The target is an ATPase dynein-related AAA domain-containing protein from the Terrabacteria group, possibly just one domain of it.

Target sequence: MGGVPVLLWGDPGIGKSSLMRAVANARQARAEIVIGSVREPGDFAGLPLRTEQGMVMLPPRWATDLKPDDLLGLDEITTAPPAVQAALLGVVLDRKVGDHELPDGVQIVAAANPRACPEGGP

Starting nanobody, numbered sequentially along the chain: QVQLVESGGGLVQAGGSLRLSCAASESLSNINFMGWFRQAPGPEREFVATILLGGGITYYRNSVKGRFTISRDNAKNTVYLQMNNMKPEDTAVYYCAAFNLAELVNGEKIKYWGQGTQVTVSS

Predicted structure:
């Protein structure tokens, strides 16, 4: 019974995004799906804006539109460019996008990647 | 098969410094990050610091920023954690880990851990 996960694994964004949306729908919550392979670092680290009080990192609209208990789905993040993966650290570890804190209860989920098989087995 | 070996732990007085190292037994071609977690007496391992293996970008827990520095030597598949101005609350078993970003989101799925090295900071 090991064939189904391999099949889903081969189709980037397909099925995984629908599954994440189905989970959100079952919880009666909104889903925001972010596909890392087509995003840029500023989409997560924010855009700098000069103000009277100094520089702030302006969050993108998708982040400011999140509401409490929404699902934030991160898809294709392990194939994203290294700079995008690094920008995502703040989102994952500190729940921030630029200077914007994610609302309480936002659940962050990511697609799991299988690890490569260990070398050298019979 | 990746094996991670930590070294450099021990006893240090508050305000002192220690340097941890973590050597990987082979190249990490499908892993993007190496980093450190720690576990004080209590139930949870907490994130300390990580470095992006492909670009050298670093990220730190707020409580260690400015005191700890993570670095790497790609030729030796080794990362280092320089811990300066240590405090009693830094006392813990420190674990090296190797992972990708999706595993970090689901921390329980990180599969590559070192065996841990004890760090004790006396006042």
């Amino acid at each position: 019974m090991g064939g189904v996960p391999v099949l889903l694994w081969g189709d980037p964004g397909i099925g995984k995004s629908s599954l994440m949306r189905a989970v959100a729908n079952a919880r009666q919550a909104r889903a925001e799906i972010v596909i890392g392979s087509v995003r840029e670092p500023g989409d997560f680290a924010g855009l700098p804006l000069r103000t009277e009080q100094g520089m702030v990192m302006l969050p993108p609209r998708w982040a400011t539109d999140l509401k409490p208990d929404d699902l934030l789905g991160l898809d294709e993040i392990t194939t994203a460019p290294p700079a995008v993966q690094a920008a995502l650290l703040g989102v994952v570890l500190d729940r921030k996008v630029g200077d914007h804190e994610l609302p309480d209860g936002v659940q962050i989920v990511a697609a799991a990647n299988p690890r490569a098989c260990p070398e050298g087995g019979p | 098969q990746v094996q991670l070996v930590e070294s450099g732990g021990g006893l240090v007085q508050a305000g002192g410094s220690l340097r941890l190292s973590c050597a990987a037994s082979e190249s990490l071609s499908n892993i993007n990050f190496m980093g450190w977690f720690r576990q004080a007496p209590g139930p949870e391992r907490e994130f300390v610091a990580t470095i992006l293996l492909g670009g050298g970008i670093t990220y730190y827990r707020n409580s260690v920023k400015g005191r700890f520095t993570i670095s790497r030597d790609n030729a030796k598949n080794t990362v280092y954690l320089q811990m300066n101005n240590m405090k009693p609350e830094d006392t813990a078993v420190y674990y090296c880990a190797a992972f990708n970003l999706a595993e970090l989101v689901n921390g329980e799925k990180i599969k590559y851990w070192g065996q841990g090295t004890q760090v004790t900071v006396s006042s």

All structures and binding changes described here are computational predictions, not experimental observations.

Q: What does L101I, in the binder's CDR3, do?

A: Predicted affinity increases. Like leucine, isoleucine packs against target I77, Q85 and L88, but it also reaches L89, so its branching probably suits this mostly hydrophobic patch better. The mutant becomes the incumbent, the design that subsequent changes build on and are compared with.

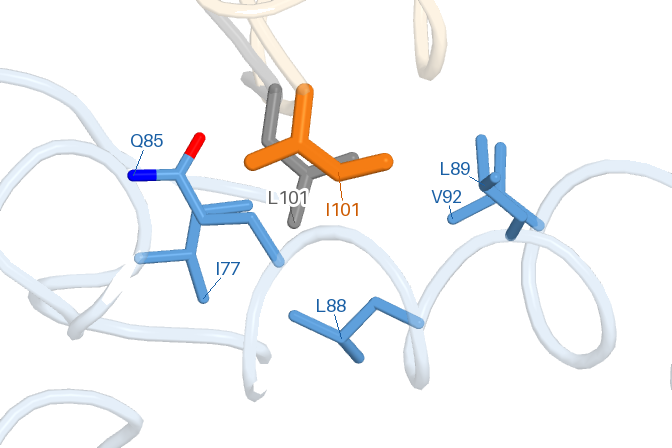
L101I beside target I77, Q85, L88 and L89, with the old side chain gray, the new one orange and target residues blue. In every panel, a dashed line is a polar contact in that particular model; the discussion ignores those that don't recur across predictions.

Q: How does Y59M+I101Y+L104K, spanning CDR2 and CDR3, fare?

A: It is predicted to be harmful and is set aside. The pose shifts, and binder position 59 loses its hydrogen bond to target D94. Y101 bonds to the backbone of target I77 but leaves L88, while K104 gives up target V92 and puts a charge near L89 and L93. A new salt bridge from binder R61 to target D94 apparently cannot compensate.

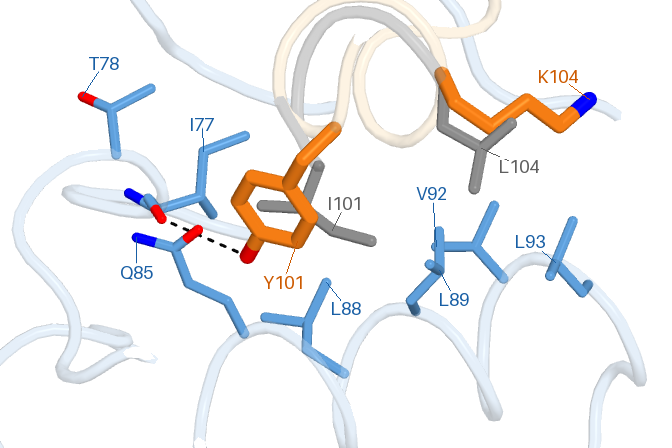
I101Y and L104K with target I77, L88, L89, V92 and L93.

Q: What about I57Y+V105L+K109L, also in CDR2 and CDR3?

A: Predicted affinity increases, and this becomes the incumbent. Y57 keeps target A86 and adds L89. L105 adds target I108 to valine's contacts with P5, V92 and A110. L109 meets target L7, where lysine had no stable partner. Broader hydrophobic packing is the likely reason, though this mutant cannot apportion the credit.

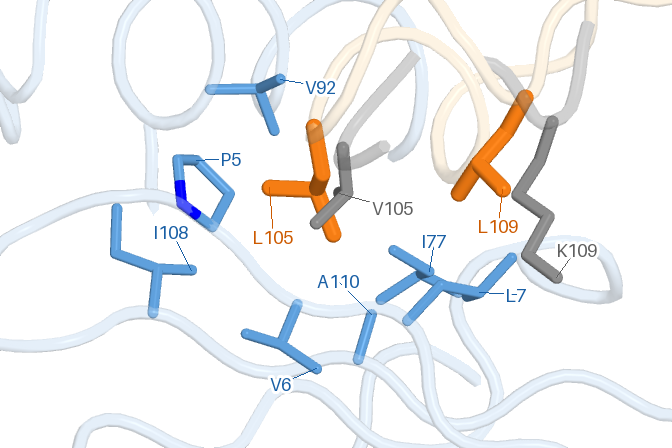
V105L and K109L with target P5, L7, V92, I108 and A110.

Q: What happens with Y59F+N100G+L109Y, in the same loops?

A: Predicted affinity decreases sharply, and the incumbent stays. No reliable binding arrangement emerges, so only the old contacts offer clues. Y59F removes the hydroxyl that bonded to target D94, N100G removes a side chain resting on target T78, and L109Y puts a bulky ring where leucine met target L7. Any could contribute.

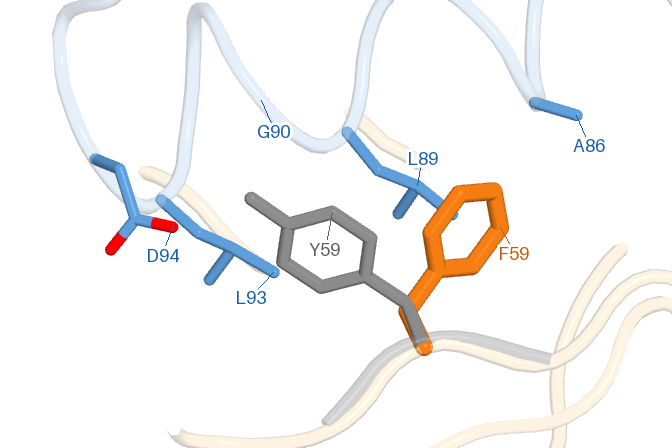
Y59F laid onto the earlier design's pose, with target L89, G90, L93 and D94.

Q: And Y57I+I101L+K111R, which restores two starting residues and alters the end of CDR3?

A: The combination is predicted to be harmful and is dropped. In a shifted pose, position 57 loses target L89, and position 101 loses target T78, L89 and V92. R111 finds no lasting contact, where lysine grazed target E119. The thinner packing fits the earlier preference for I101.

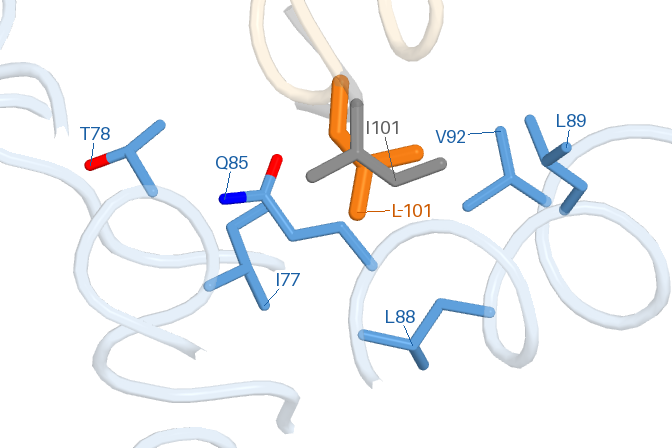
I101L with target I77, T78, L88, L89 and V92.

Q: What comes of G55A+G107L+K111P, across CDR2 and CDR3?

A: It is predicted to be helpful and takes over as incumbent. P111 packs against target R115, A55 brushes target P82, and L107, like glycine, has no steady partner. Meanwhile binder F33 loses target Q85, and binder I101 loses target T78. The contacts hardly explain the gain; stiffer loops or removal of a positive charge near target R115 might.

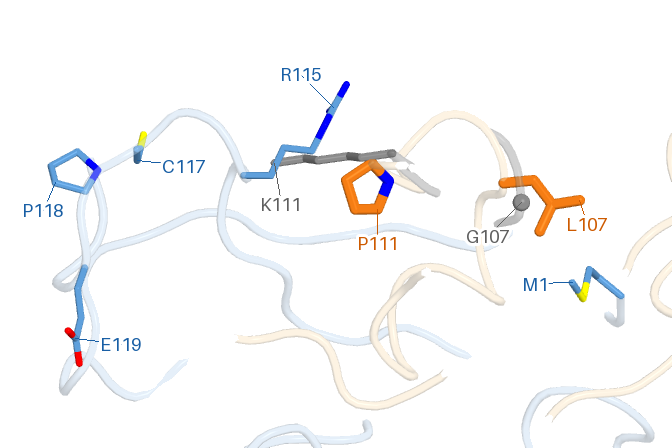
K111P and G107L with target R115, P118 and E119.

Q: What does Y57I do by itself in CDR2?

A: Predicted affinity decreases, so tyrosine stays. In the incumbent it covers target A83 and A86, whereas isoleucine reaches only A86. Binder P111 also leaves target R115, although binder F33 regains target Q85. A broad ring probably covers these small helical residues better.

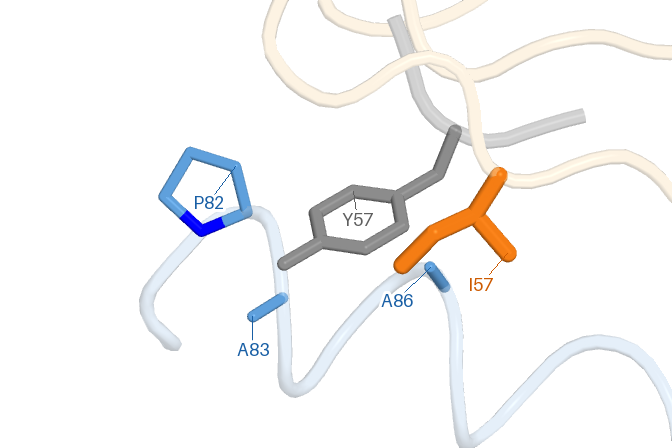
Y57I with target P82, A83 and A86.

Q: How about F33H+A55S+I101L, one change in each CDR?

A: This is predicted to be very harmful and is not kept. H33 still meets target L89, S55 still grazes target P82, and L101 even adds target V92, so the contacts do not explain the drop. Polar histidine may suit L89 poorly, and leucine was already the less favored residue at binder position 101.

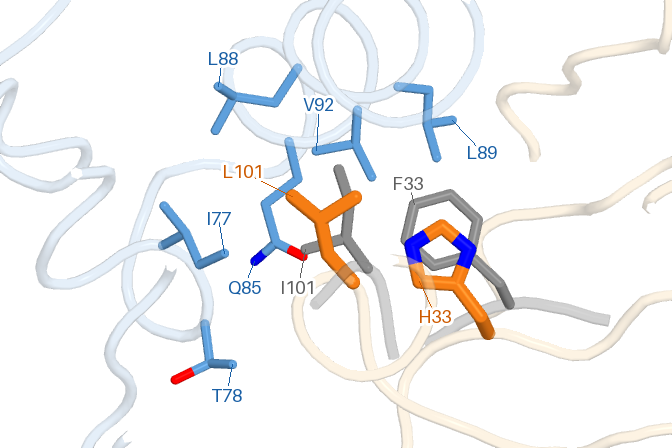
I101L and F33H with target I77, L88, L89 and V92.

Q: Does G54S in CDR2 matter?

A: It is predicted to be harmless, with no clear benefit, and the incumbent stands. Serine just brushes target P82 where glycine had no regular contact, and binder F33 picks up target Q85. Position 54 seems peripheral enough to accept a small side chain.

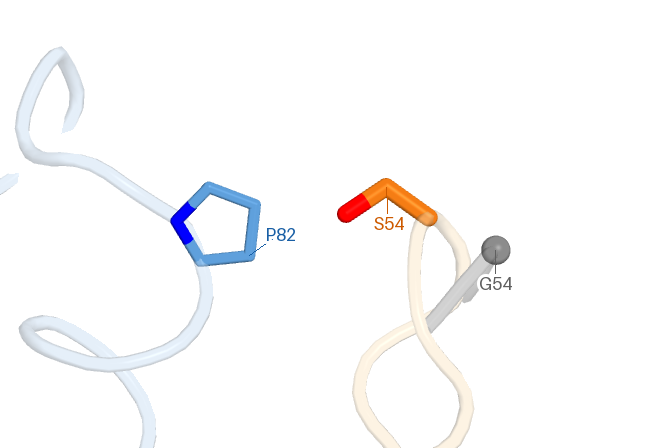
G54S with target P82.

Q: What is the effect of L104M+L105F+N106V, all in CDR3?

A: Predicted affinity decreases greatly, and the mutant is discarded. M104 keeps target L93 but loses V92. F105 exchanges target L7 for L74 and I77, while V106 skims target L7 as asparagine did. The pose shifts and binder T50 leaves target L89, suggesting that hydrophobic residues here also need a suitable shape.

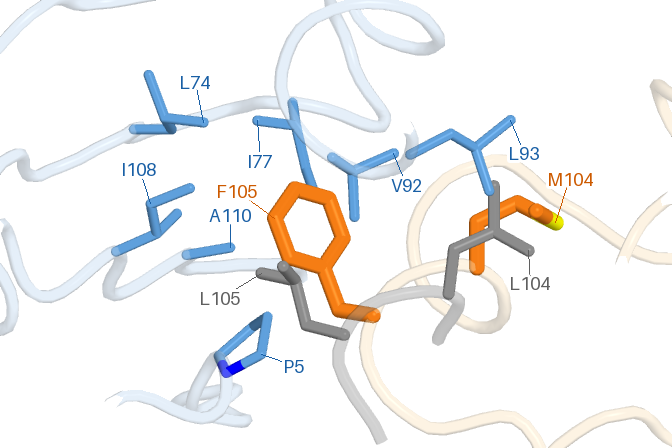
L105F and L104M with target L74, I77, V92, L93 and I108.

Q: What about another CDR3 set, A102L+L107I+P111E?

A: Predicted affinity is essentially unchanged, so the incumbent remains. L102 packs against target L7, I77, T78 and A112, an area alanine only skimmed. E111 forms a salt bridge with target R115, and position 107 stays unengaged. These gains may be offset by binder I101 losing target L89 and binder L105 losing target I108 and A110.

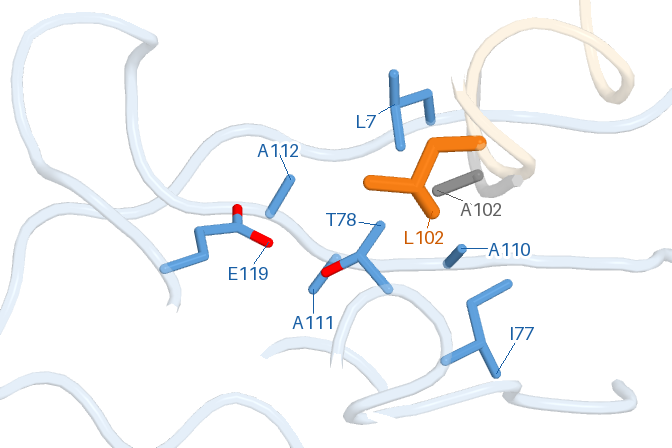
A102L with target L7, I77, T78 and A112.

Q: How does F33L+A102L+L104Y, in CDR1 and CDR3, compare?

A: It is predicted to be strongly harmful and is left behind. L33 and Y104 keep their predecessors' partners, L102 again packs around target L7 and I77, and the backbone of binder N30 bonds to target R115. Binder T50 loses target L89, but the contacts explain little. Since A102L was tolerated in other company, suspicion falls more on F33L and L104Y.

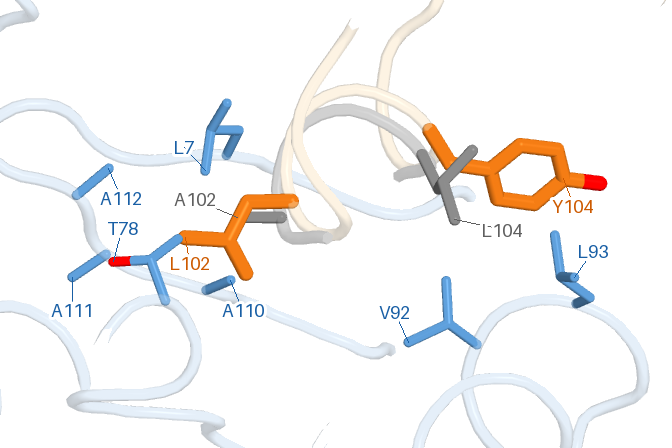
A102L and L104Y with target L7, T78, V92 and L93.

Q: What follows from N32R+L52E+L109V, spread over the three CDRs?

A: The set is predicted to be harmless but no advance, and is not adopted. R32 packs on target Q85 instead of hydrogen bonding to it. E52 keeps leucine's contact with target P82, and V109 keeps target L7 but loses W9. These positions appear fairly forgiving, unless their effects cancel.

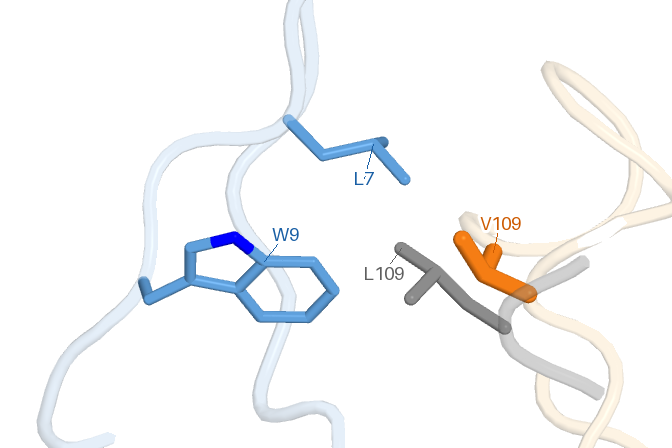
L109V with target L7 and W9.

Q: What does Y59W+I101K+L107I do to CDR2 and CDR3?

A: Predicted affinity decreases steeply, and the incumbent holds. The nanobody adopts a different pose. W59 abandons target L89, G90, L93 and D94 for the area around target L47 and L58. K101 leaves target I77, L88 and L89 for a salt bridge with E40, while position 107 remains free. The original site probably cannot accommodate the buried charge, the larger ring, or both.

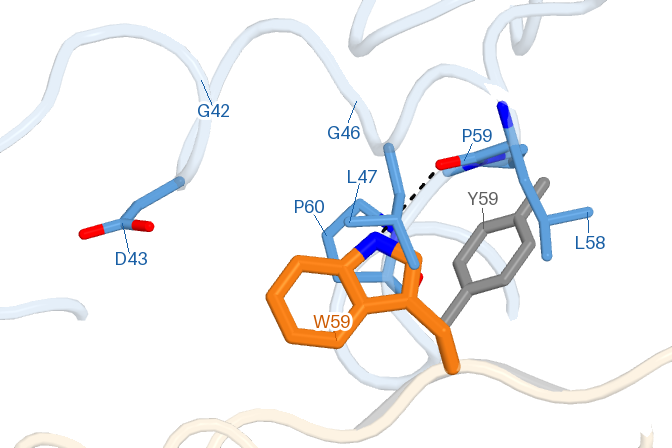
Y59W with target L47, L58, P59 and P60, the old binder laid onto the new pose.

Q: How does Y57M fare in CDR2?

A: It is predicted to be harmful, and tyrosine is retained. Like isoleucine, methionine touches target A86 but misses A83. The pose shifts and binder P111 loses target R115. Hydrophobicity alone seems unable to replace the ring's reach.

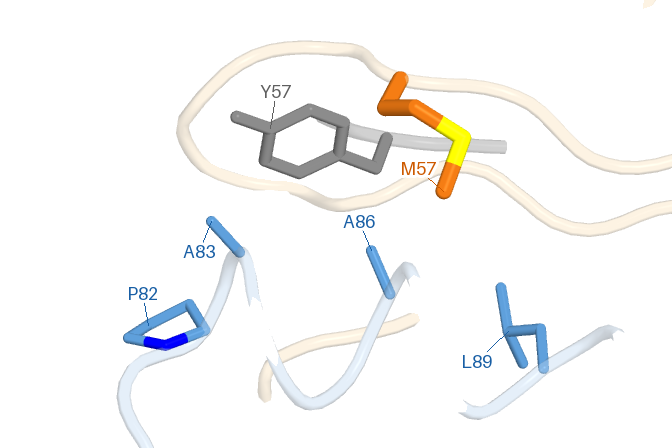
Y57M with target A83, A86 and L89.

Q: And L52T+L104R+L105F, in CDR2 and CDR3?

A: Predicted affinity decreases drastically, so the mutant is rejected. No dependable pose is found. Binder L52 had rested on target P82, L104 on target V92 and L93, and L105 on the patch around target I108. Arginine plausibly suits its hydrophobic neighbors poorly, and L105F appeared in an earlier large loss, but neither is isolated.

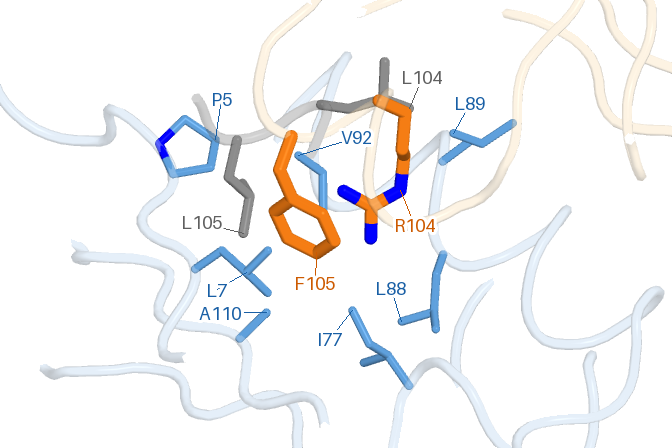
L105F and L104R with target P5, L7, V92 and A110.

Q: Which design comes out best?

A: The incumbent carrying G55A+I57Y+L101I+V105L+G107L+K109L+K111P. Its predicted affinity is far above that of the start, with moderate confidence in the modelled interface.

Final sequence: QVQLVESGGGLVQAGGSLRLSCAASESLSNINFMGWFRQAPGPEREFVATILLGAGYTYYRNSVKGRFTISRDNAKNTVYLQMNNMKPEDTAVYYCAAFNIAELLNLELIPYWGQGTQVTVSS

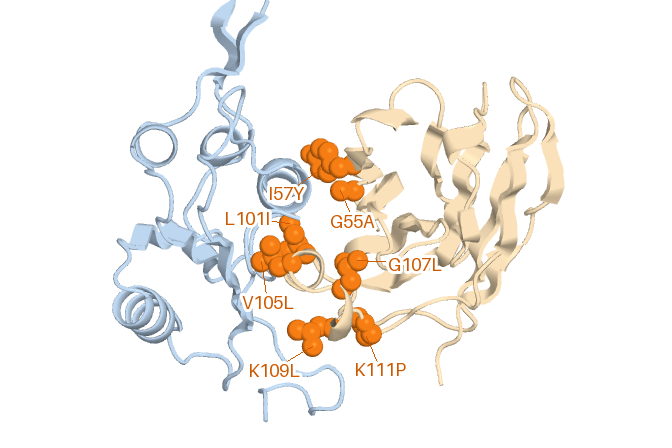
The final complex, with the target pale blue, the binder pale orange and side chains that differ from the start as orange spheres.

Q: What does this target want from a binder?

A: The predictions favor closely fitted hydrophobic packing on the target's helical surface from P82 to D94 and on nearby strands. The clearest preferences, each tested alone, are for binder I101 over leucine against target I77, L88 and L89, and binder Y57 over isoleucine or methionine across target A83 and A86.

Evidence from combined changes favors keeping binder F33 on target L89, binder Y59 with its hydrogen bond to target D94, and binder L104 on target V92 and L93. It also supports leucine at binder position 105, against target P5, L7, V92, I108 and A110, and a modest aliphatic side chain at binder position 109, against target L7. Binder positions 32, 52, 54, 102, 107 and 111 show some latitude.

The predictions argue against positive charges at binder positions 101 and 104, and against aromatic rings at 101, 104 and 105, though these were tried only alongside other changes. No mutant that gains a salt bridge improves predicted affinity, so preserving the hydrophobic fit looks like the better priority.